The target was the RelE toxin of the RelE/RelB toxin-antitoxin system from Pseudidiomarina woesei.

Target sequence: MTFVETSLFTRQMNECSTDDELRMLQIELIANPEKGAVIPGAGGLRKVRMGIGNSGKSGGARVINYFAQPEYIYLLFVYLKSKKINLSAKEKSILTTLVAQLKGDMK

Starting minibinder sequence: NKKKKKAKKKKKKLKKELEILYRYFKEVKREIKKNGGKATRRTRRLMRFIRRRLVEALVEIVLVMQVLGPDEELEEMFEMIKEMLEYMRKFQ

Co-folded model of the target and the binder:
């Protein structure tokens, strides 16, 4: 399993989490690459919960990722659960274009 | 407010980065034309660099759009990215 981070994801993780928290997420995704919820209309992107410190069930972060079967997981960006994200149709269109590009790059 | 100001600064930075990437893209087109419509190994490497940076730009556009809402410049940047990706797909 190969994890590919965007530079944005790396910066966000450096600001909001620890290396141990990233390792725990990676272990979870290795065990279950399809973990988390599929984002409707975004080309197969998923959001998966990631613990940050002792933030509890209502806290923590969401990692937006793409499982490019069978061996790649793209870690795209992070947001805190307290900062609600509602993707517009246009934003989903942008993400669908992104996913199509990720699929093409694998070949 | 502070969040919108930060997002507008990110938009400016993203626009400048896309202008640079578009200059590299024009170089790609020029090199392919000079090489009889075919991409060399060096040109393919440059295209992979551009595509990777464009993927990151798409993520950043979404995040800035989340803060600013609909924005004409962000939409123009998206169209610009689509143009570059569509062209380069022919040579994957």

All structures and binding outcomes here came from computational prediction, and none was measured in an assay.

In round 1, what E56T, L63I and F78R did to predicted binding was weaken it greatly. In the starting design, binder Glu56 had hydrogen-bonded to target Ser7, binder Leu63 had rested against target Leu8 and Phe77, and binder Phe78 had covered target Ile94 and Thr97. The variant could not be placed reliably on the target. A charged arginine beside Ile94 was a plausible liability, but any of the swaps could have contributed. The starting design remained the running best.

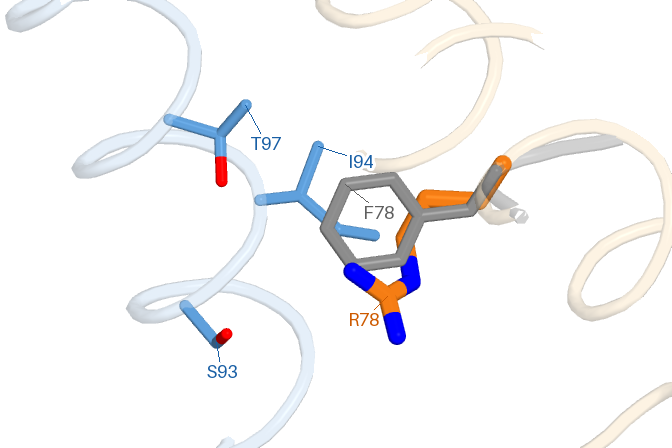
F78R near target Ser93, Ile94 and Thr97, overlaid on the earlier pose, with the old side chain gray, the new one orange and target residues blue. Only one of the repeated predictions is pictured each time, with dashes for its possible hydrogen bonds; the text counts only contacts that most of the models share.

Upon V55I in round 2, the complex was predicted to form about as readily as before. Like valine, the isoleucine on the binder's second helix lay against target Leu98, Gln101 and Leu102. This largely nonpolar patch apparently had room for an extra carbon without rewarding it, and Val55 stayed.

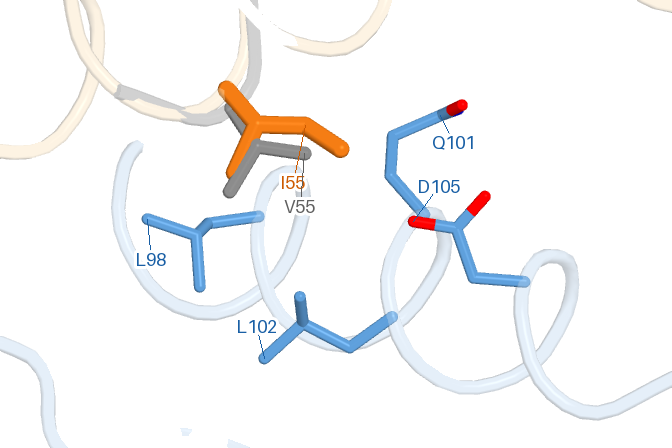
V55I with target Leu98, Gln101, Leu102 and Asp105.

Carrying E56S, M65R and F78H, the modeled complex of round 3 appeared far less stable than the running best. No dependable binding position emerged. Binder Met65 had lain along target Lys90, Glu91 and Ile94, so both it and Phe78 had given Ile94 a nonpolar neighbor. Making both more polar while shortening Glu56 probably removed too much support, and the swaps were dropped.

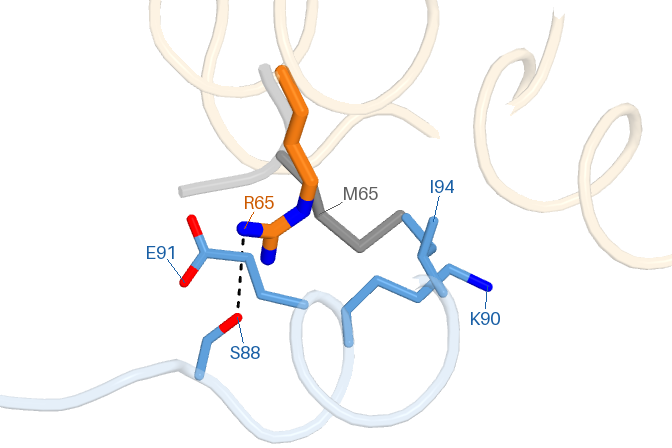
M65R with target Ser88, Lys90, Glu91 and Ile94.

Round 4's pair, V62R and F78N, was predicted to be highly unfavorable for binding and was discarded. Binder Val62 had nestled among target Glu91, Ile94 and Leu95, a spot that seemed too tight and greasy for arginine despite the nearby acid. Asparagine also lacked the broad face of Phe78. With the docking left uncertain, these explanations rested on the old contacts alone.

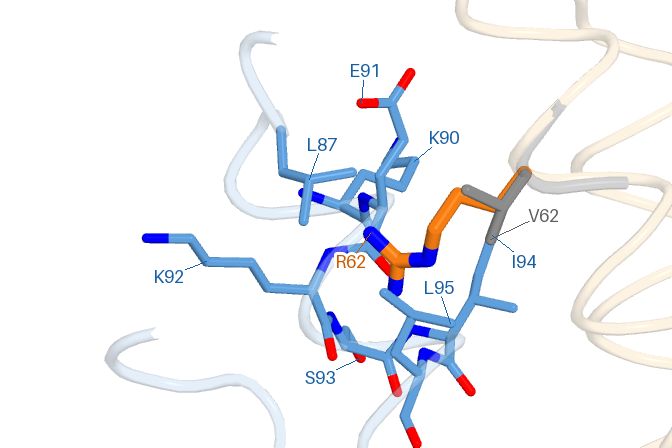
V62R overlaid on the earlier pose, with target residues including Glu91, Ile94 and Leu95.

The modeled complex in round 5 suggested that E56R with E75M loosened binding relative to the running best. Binder Arg56 found no lasting partner where glutamate had bonded to the side chain and backbone of target Ser7. Binder Met75 still touched target Lys90, though without a complementary charge. The whole binder shifted: its Arg51 gained hydrogen bonds to target Gln101, but its Val55 left target Leu98 and its Val59 traded target Phe77 for Leu8. Losing the Ser7 anchor may have allowed the slide. Neither swap was kept.

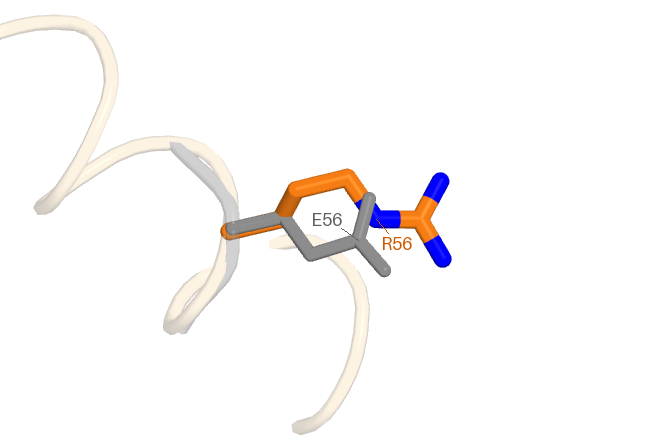
E56R with the old binder overlaid on the new pose and no target residue near enough to draw.

When R42A, L63M and F78Y were introduced in round 6, the computed verdict for binding was improvement. Binder position 42 had no regular target contact before or after. Binder Met63 kept leucine's partners, target Leu8 and Phe77, and its flexible chain may have fitted them better. Binder Tyr78 retained target Ile94 and Thr97, reached Lys90 and hydrogen-bonded to Thr97. Elsewhere, binder Val59 picked up target Leu8, while binder Glu56 lost its bond to the side chain of target Ser7. No single swap could be credited, and all three entered the running best.

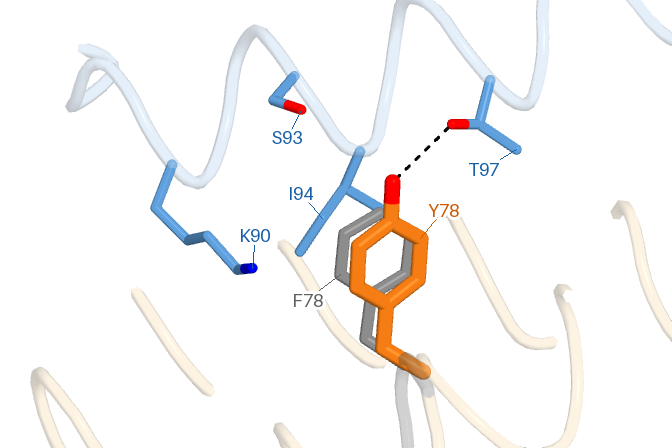
F78Y with target Lys90, Ser93, Ile94 and Thr97.

What Y78F did to predicted binding in round 7 was leave it essentially as it was. The binder's phenylalanine still lay on target Lys90, Ile94 and Thr97, but the hydrogen bond to Thr97 went with the hydroxyl. Binder Glu75 lost a salt bridge to target Lys90, and binder Gln66 gained contact with target Ile85. The hydroxyl thus seemed dispensable and unlikely to explain the previous round's gain. The running best kept Tyr78.

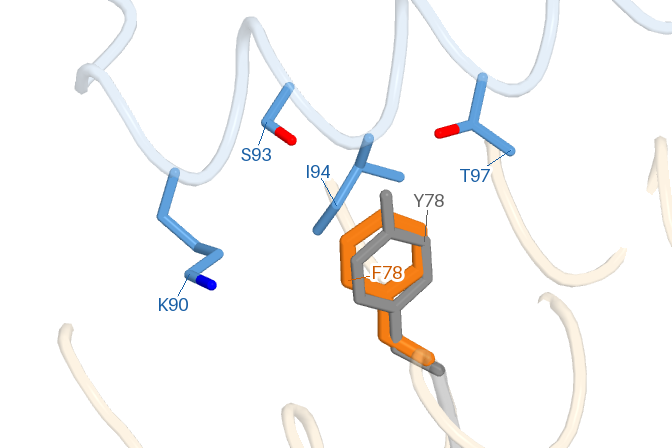
Y78F with target Lys90, Ser93, Ile94 and Thr97.

Upon Y78S in round 8, the complex was predicted to form less readily, so tyrosine stayed. The binder's serine touched only target Ile94, no longer reaching Lys90 or Thr97, and binder Met65 also lost target Lys90. Binder Lys82 settled against target Thr97 without making up the difference. Set beside round 7, this suggested that the ring's surface mattered more than a hydroxyl.

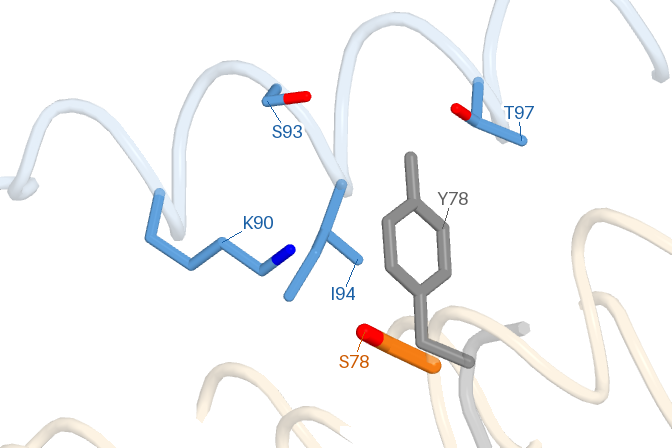
Y78S with target Lys90, Ser93, Ile94 and Thr97.

Carrying Y78A and Q92N, the predicted complex of round 9 appeared less stable than the running best. Like serine, binder Ala78 reached only target Ile94, and the salt bridge from binder Glu75 to target Lys90 disappeared. Residue 92, at the binder's tail, only grazed the target in either form, making the missing ring the likelier cause. Both swaps were set aside.

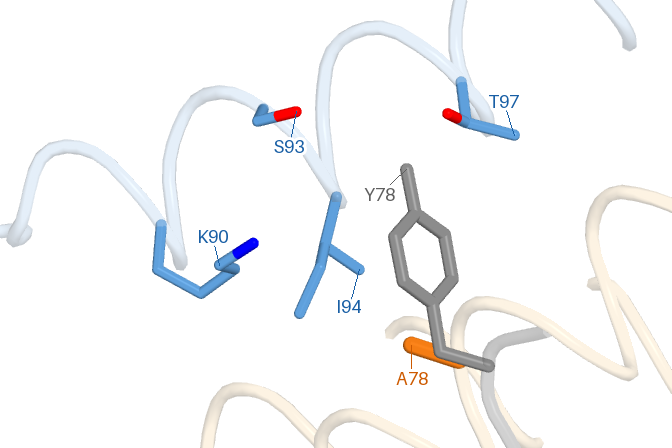
Y78A with target Lys90, Ser93, Ile94 and Thr97.

In round 10, T40S was computed to be roughly neutral for binding. This binder loop position made no sustained contact with the target as either threonine or serine, so removing a methyl group had little to disturb. Thr40 was retained.

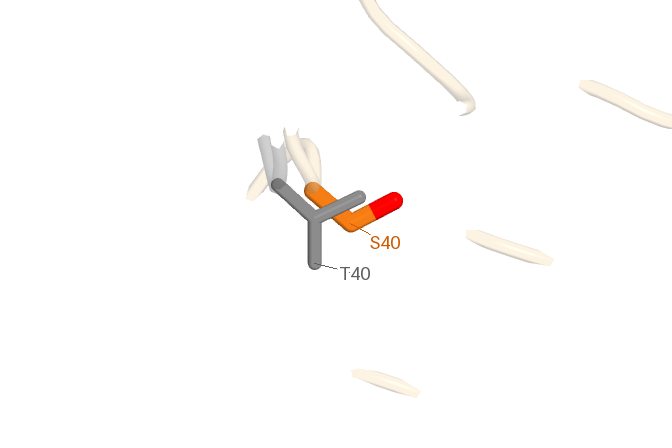
T40S, with no target residue close enough to be shown.

The modeled complex in round 11 suggested that K82Y did not appreciably change binding. On the binder's third helix, tyrosine reached target Thr97, whereas lysine had had no consistent partner. Binder Leu58 and Tyr78 already touched that threonine, which may be why another contact added little. The swap was not adopted.

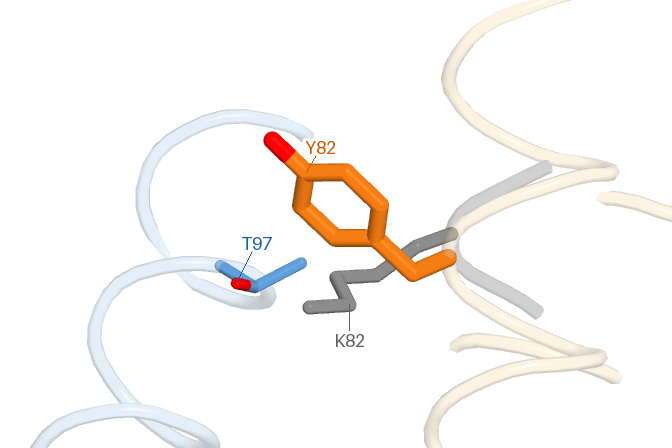
K82Y with target Thr97.

When M63K, E75Q and L85Q were introduced in round 12, the predicted verdict for binding was severe impairment. The variant had no trustworthy docked arrangement and was dropped. Binder Lys63 would have put a charge against nonpolar target Leu8 and Phe77, close to the like-charged Arg11. Binder Gln75 could not form a salt bridge to target Lys90, and binder Gln85 replaced the leucine that had leaned on target Gln101. Each was a plausible cost, but their shares were unknown.

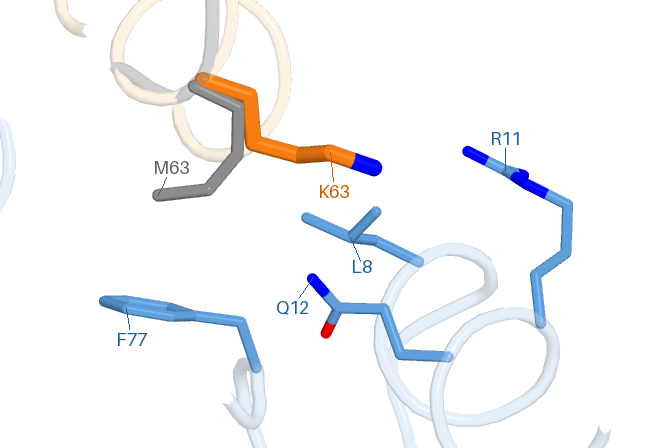
M63K overlaid on the earlier pose, with target Leu8, Arg11, Gln12 and Phe77.

In round 13, what E56F and E75R did to modeled binding was weaken it. Binder Phe56 touched target Thr6 but could not accept glutamate's hydrogen bond from the backbone of target Ser7. Binder Arg75 no longer engaged target Lys90, as expected when an attractive charge turns repulsive. A new contact between binder Val59 and target Leu76 did not compensate. As in round 5, both glutamates went together, so their value could not be separated. They stayed in the running best.

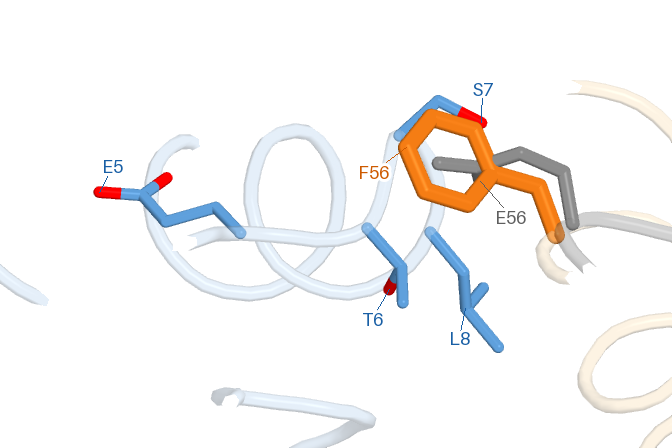
E56F with target Glu5, Thr6, Ser7 and Leu8.

Upon V62I, Y78T and L85F in round 14, the complex was predicted to form less readily. Binder Ile62 kept valine's partners, and binder Phe85 added target Thr97 to its contact with Gln101. Binder Thr78, however, held only target Ile94. Binder Val55 also lost target Gln101, and the backbone of binder Gln66 lost its hydrogen bond to target Glu91. The result fitted the earlier small residues at position 78, although crowding by the two larger side chains remained possible. None was carried forward.

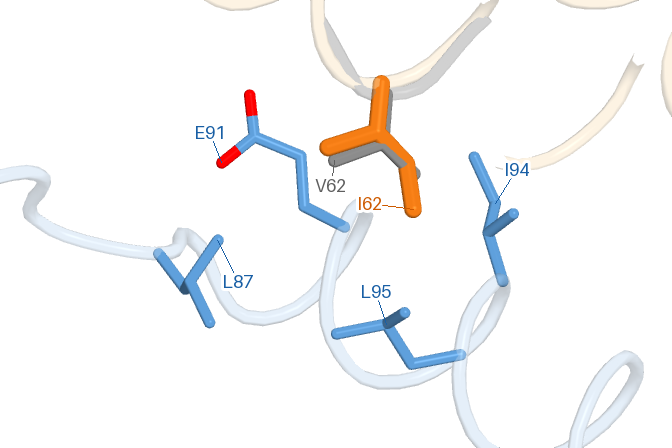
V62I with target Leu87, Glu91, Ile94 and Leu95.

Carrying Q66D and K82R, the computed complex of round 15 appeared less stable than the running best, which stood. Binder Gln66 had hydrogen-bonded to target Glu91 and to the backbone of Asn86 in a target loop. The shorter aspartate kept only the bond from its own backbone to Glu91 and set a negative charge beside that acid. Since binder position 82 stayed clear of the target, lost bonds and repulsion at position 66 were the likelier explanation.

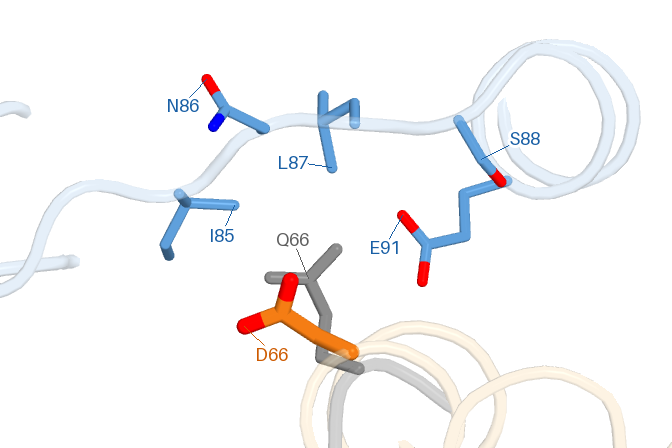
Q66D with target Ile85, Asn86, Leu87, Ser88 and Glu91.

Round 16's combination of L58Y, E60I and Q92I was predicted to be very unfavorable for binding. Binder Ile60 gave up the salt bridge to target Arg11 and merely brushed Leu8, while binder Ile92 made no lasting contact. Binder Tyr58 kept leucine's partners, target Ile94, Thr97 and Leu98, but binder Tyr78 lost target Lys90 and Thr97, and binder Val55 lost target Gln101. The bulkier ring may have displaced its neighbors, compounding the lost charge pair. The swaps were rejected.

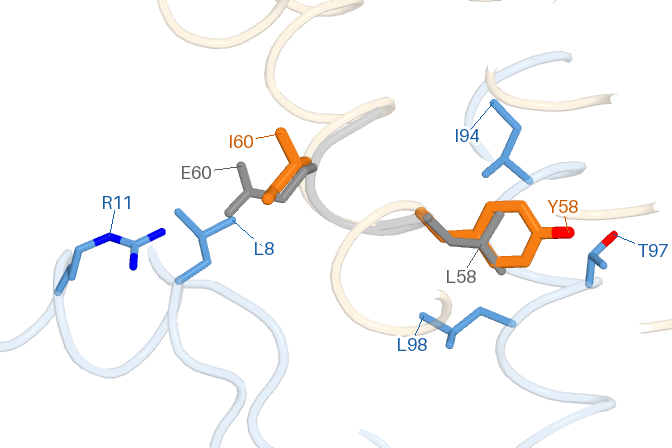
L58Y and E60I with target Leu8, Arg11, Ile94, Thr97 and Leu98.

The modeled complex in round 17 suggested that V59I with Q66H loosened binding, and neither was kept. Binder Ile59 held target Phe77 and Leu98, but both it and binder Met63 lost target Leu8. Binder His66 preserved the hydrogen bonds to target Glu91 and touched Ile85, yet missed the backbone of Asn86. Either the looser packing around Leu8 or the missing loop bond could have been responsible.

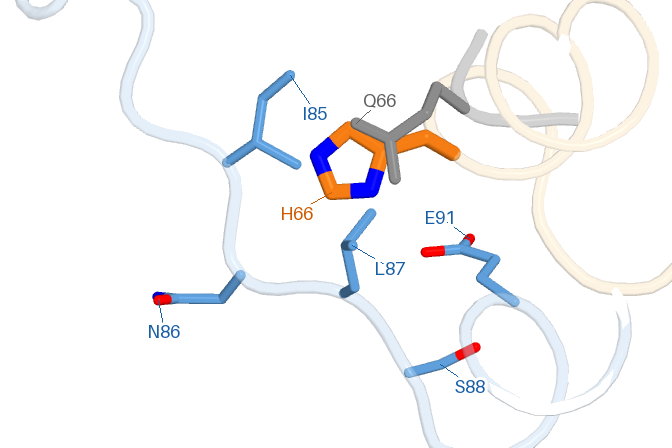
Q66H with target Ile85, Asn86, Leu87, Ser88 and Glu91.

When V59L was introduced in round 18, the predicted verdict for binding was improvement. The binder's leucine kept target Leu8, Phe77 and Leu98 and extended to Thr6 and Leu76. Leucine branches one carbon farther from the backbone than valine or isoleucine, which probably let it fill more of this hydrophobic pocket between the target's strands and helices. It joined the running best.

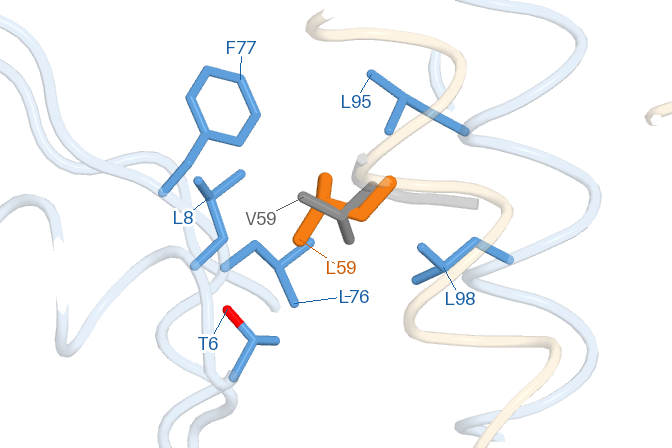
V59L with target Thr6, Leu8, Leu76, Phe77, Leu95 and Leu98.

In round 19, what R52W and Y78F did to predicted binding was strengthen it. Binder Arg52 had had no steady partner, whereas tryptophan spread across target Val4, Thr6, Tyr74 and Met106. Nearby, binder Arg48 gained a hydrogen bond to the backbone of target Lys107, and binder Arg51 bonded to target Gln101 and the backbone of Asp105, though binder Glu56 lost contact with target Thr6. Binder Phe78 kept target Ile94 and Thr97 while giving up Lys90 and the hydrogen bond. Because Y78F alone had been neutral in round 7, albeit before V59L, the broad tryptophan ring was the probable source of the gain. Both swaps were carried forward.

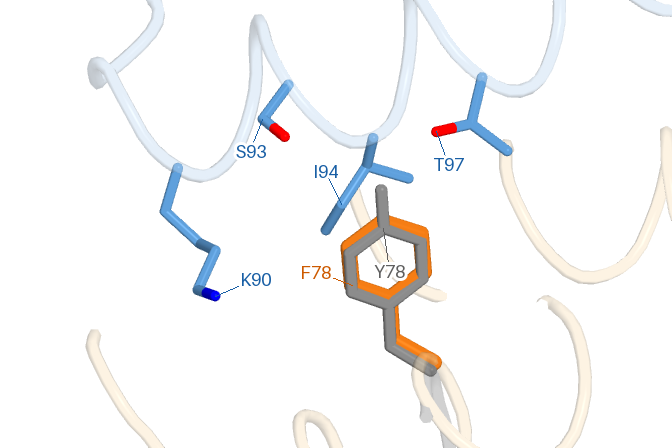
Y78F with target Lys90, Ser93, Ile94 and Thr97.

That design was the best overall, with a confidently modeled interface and far better predicted binding than the start. It differed from the starting binder by R42A, R52W, V59L and L63M, position 78 having returned to phenylalanine.

Final sequence: NKKKKKAKKKKKKLKKELEILYRYFKEVKREIKKNGGKATRATRRLMRFIRWRLVEALLEIVMVMQVLGPDEELEEMFEMIKEMLEYMRKFQ

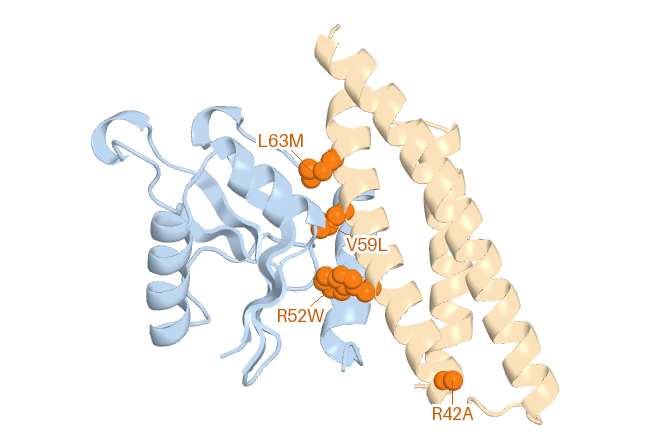
The whole final complex, with the target pale blue, the binder pale orange and side chains that differ from the start as orange spheres.

For this target, the predictions favored a nonpolar face on the binder's second helix. Binder Leu59 and Met63 covered the pocket around target Leu8 and Phe77, and binder Trp52 extended the interface toward target Val4, Tyr74 and Met106. Binder Val55, Leu58, Val62 and Met65 lined the target helix running from Lys90 to Leu102, with isoleucine tolerated at position 55. From the third helix, binder Leu85 met target Gln101, and position 78 did best with an aromatic ring, phenylalanine or tyrosine, over target Ile94 and Thr97.

Around that core, the predictions favored keeping the binder's polar partners: Glu56 for target Ser7, Glu60 for Arg11, Gln66 for Asn86 and Glu91, and Glu75 near Lys90, although each was only ever changed alongside other swaps. They argued against small residues at binder position 78 and, with the same caveat, against positive charges in the nonpolar face, tyrosine at 58, an acid facing target Glu91 or a base facing target Lys90. Swaps tried alone at binder positions 40 and 82 made little predicted difference.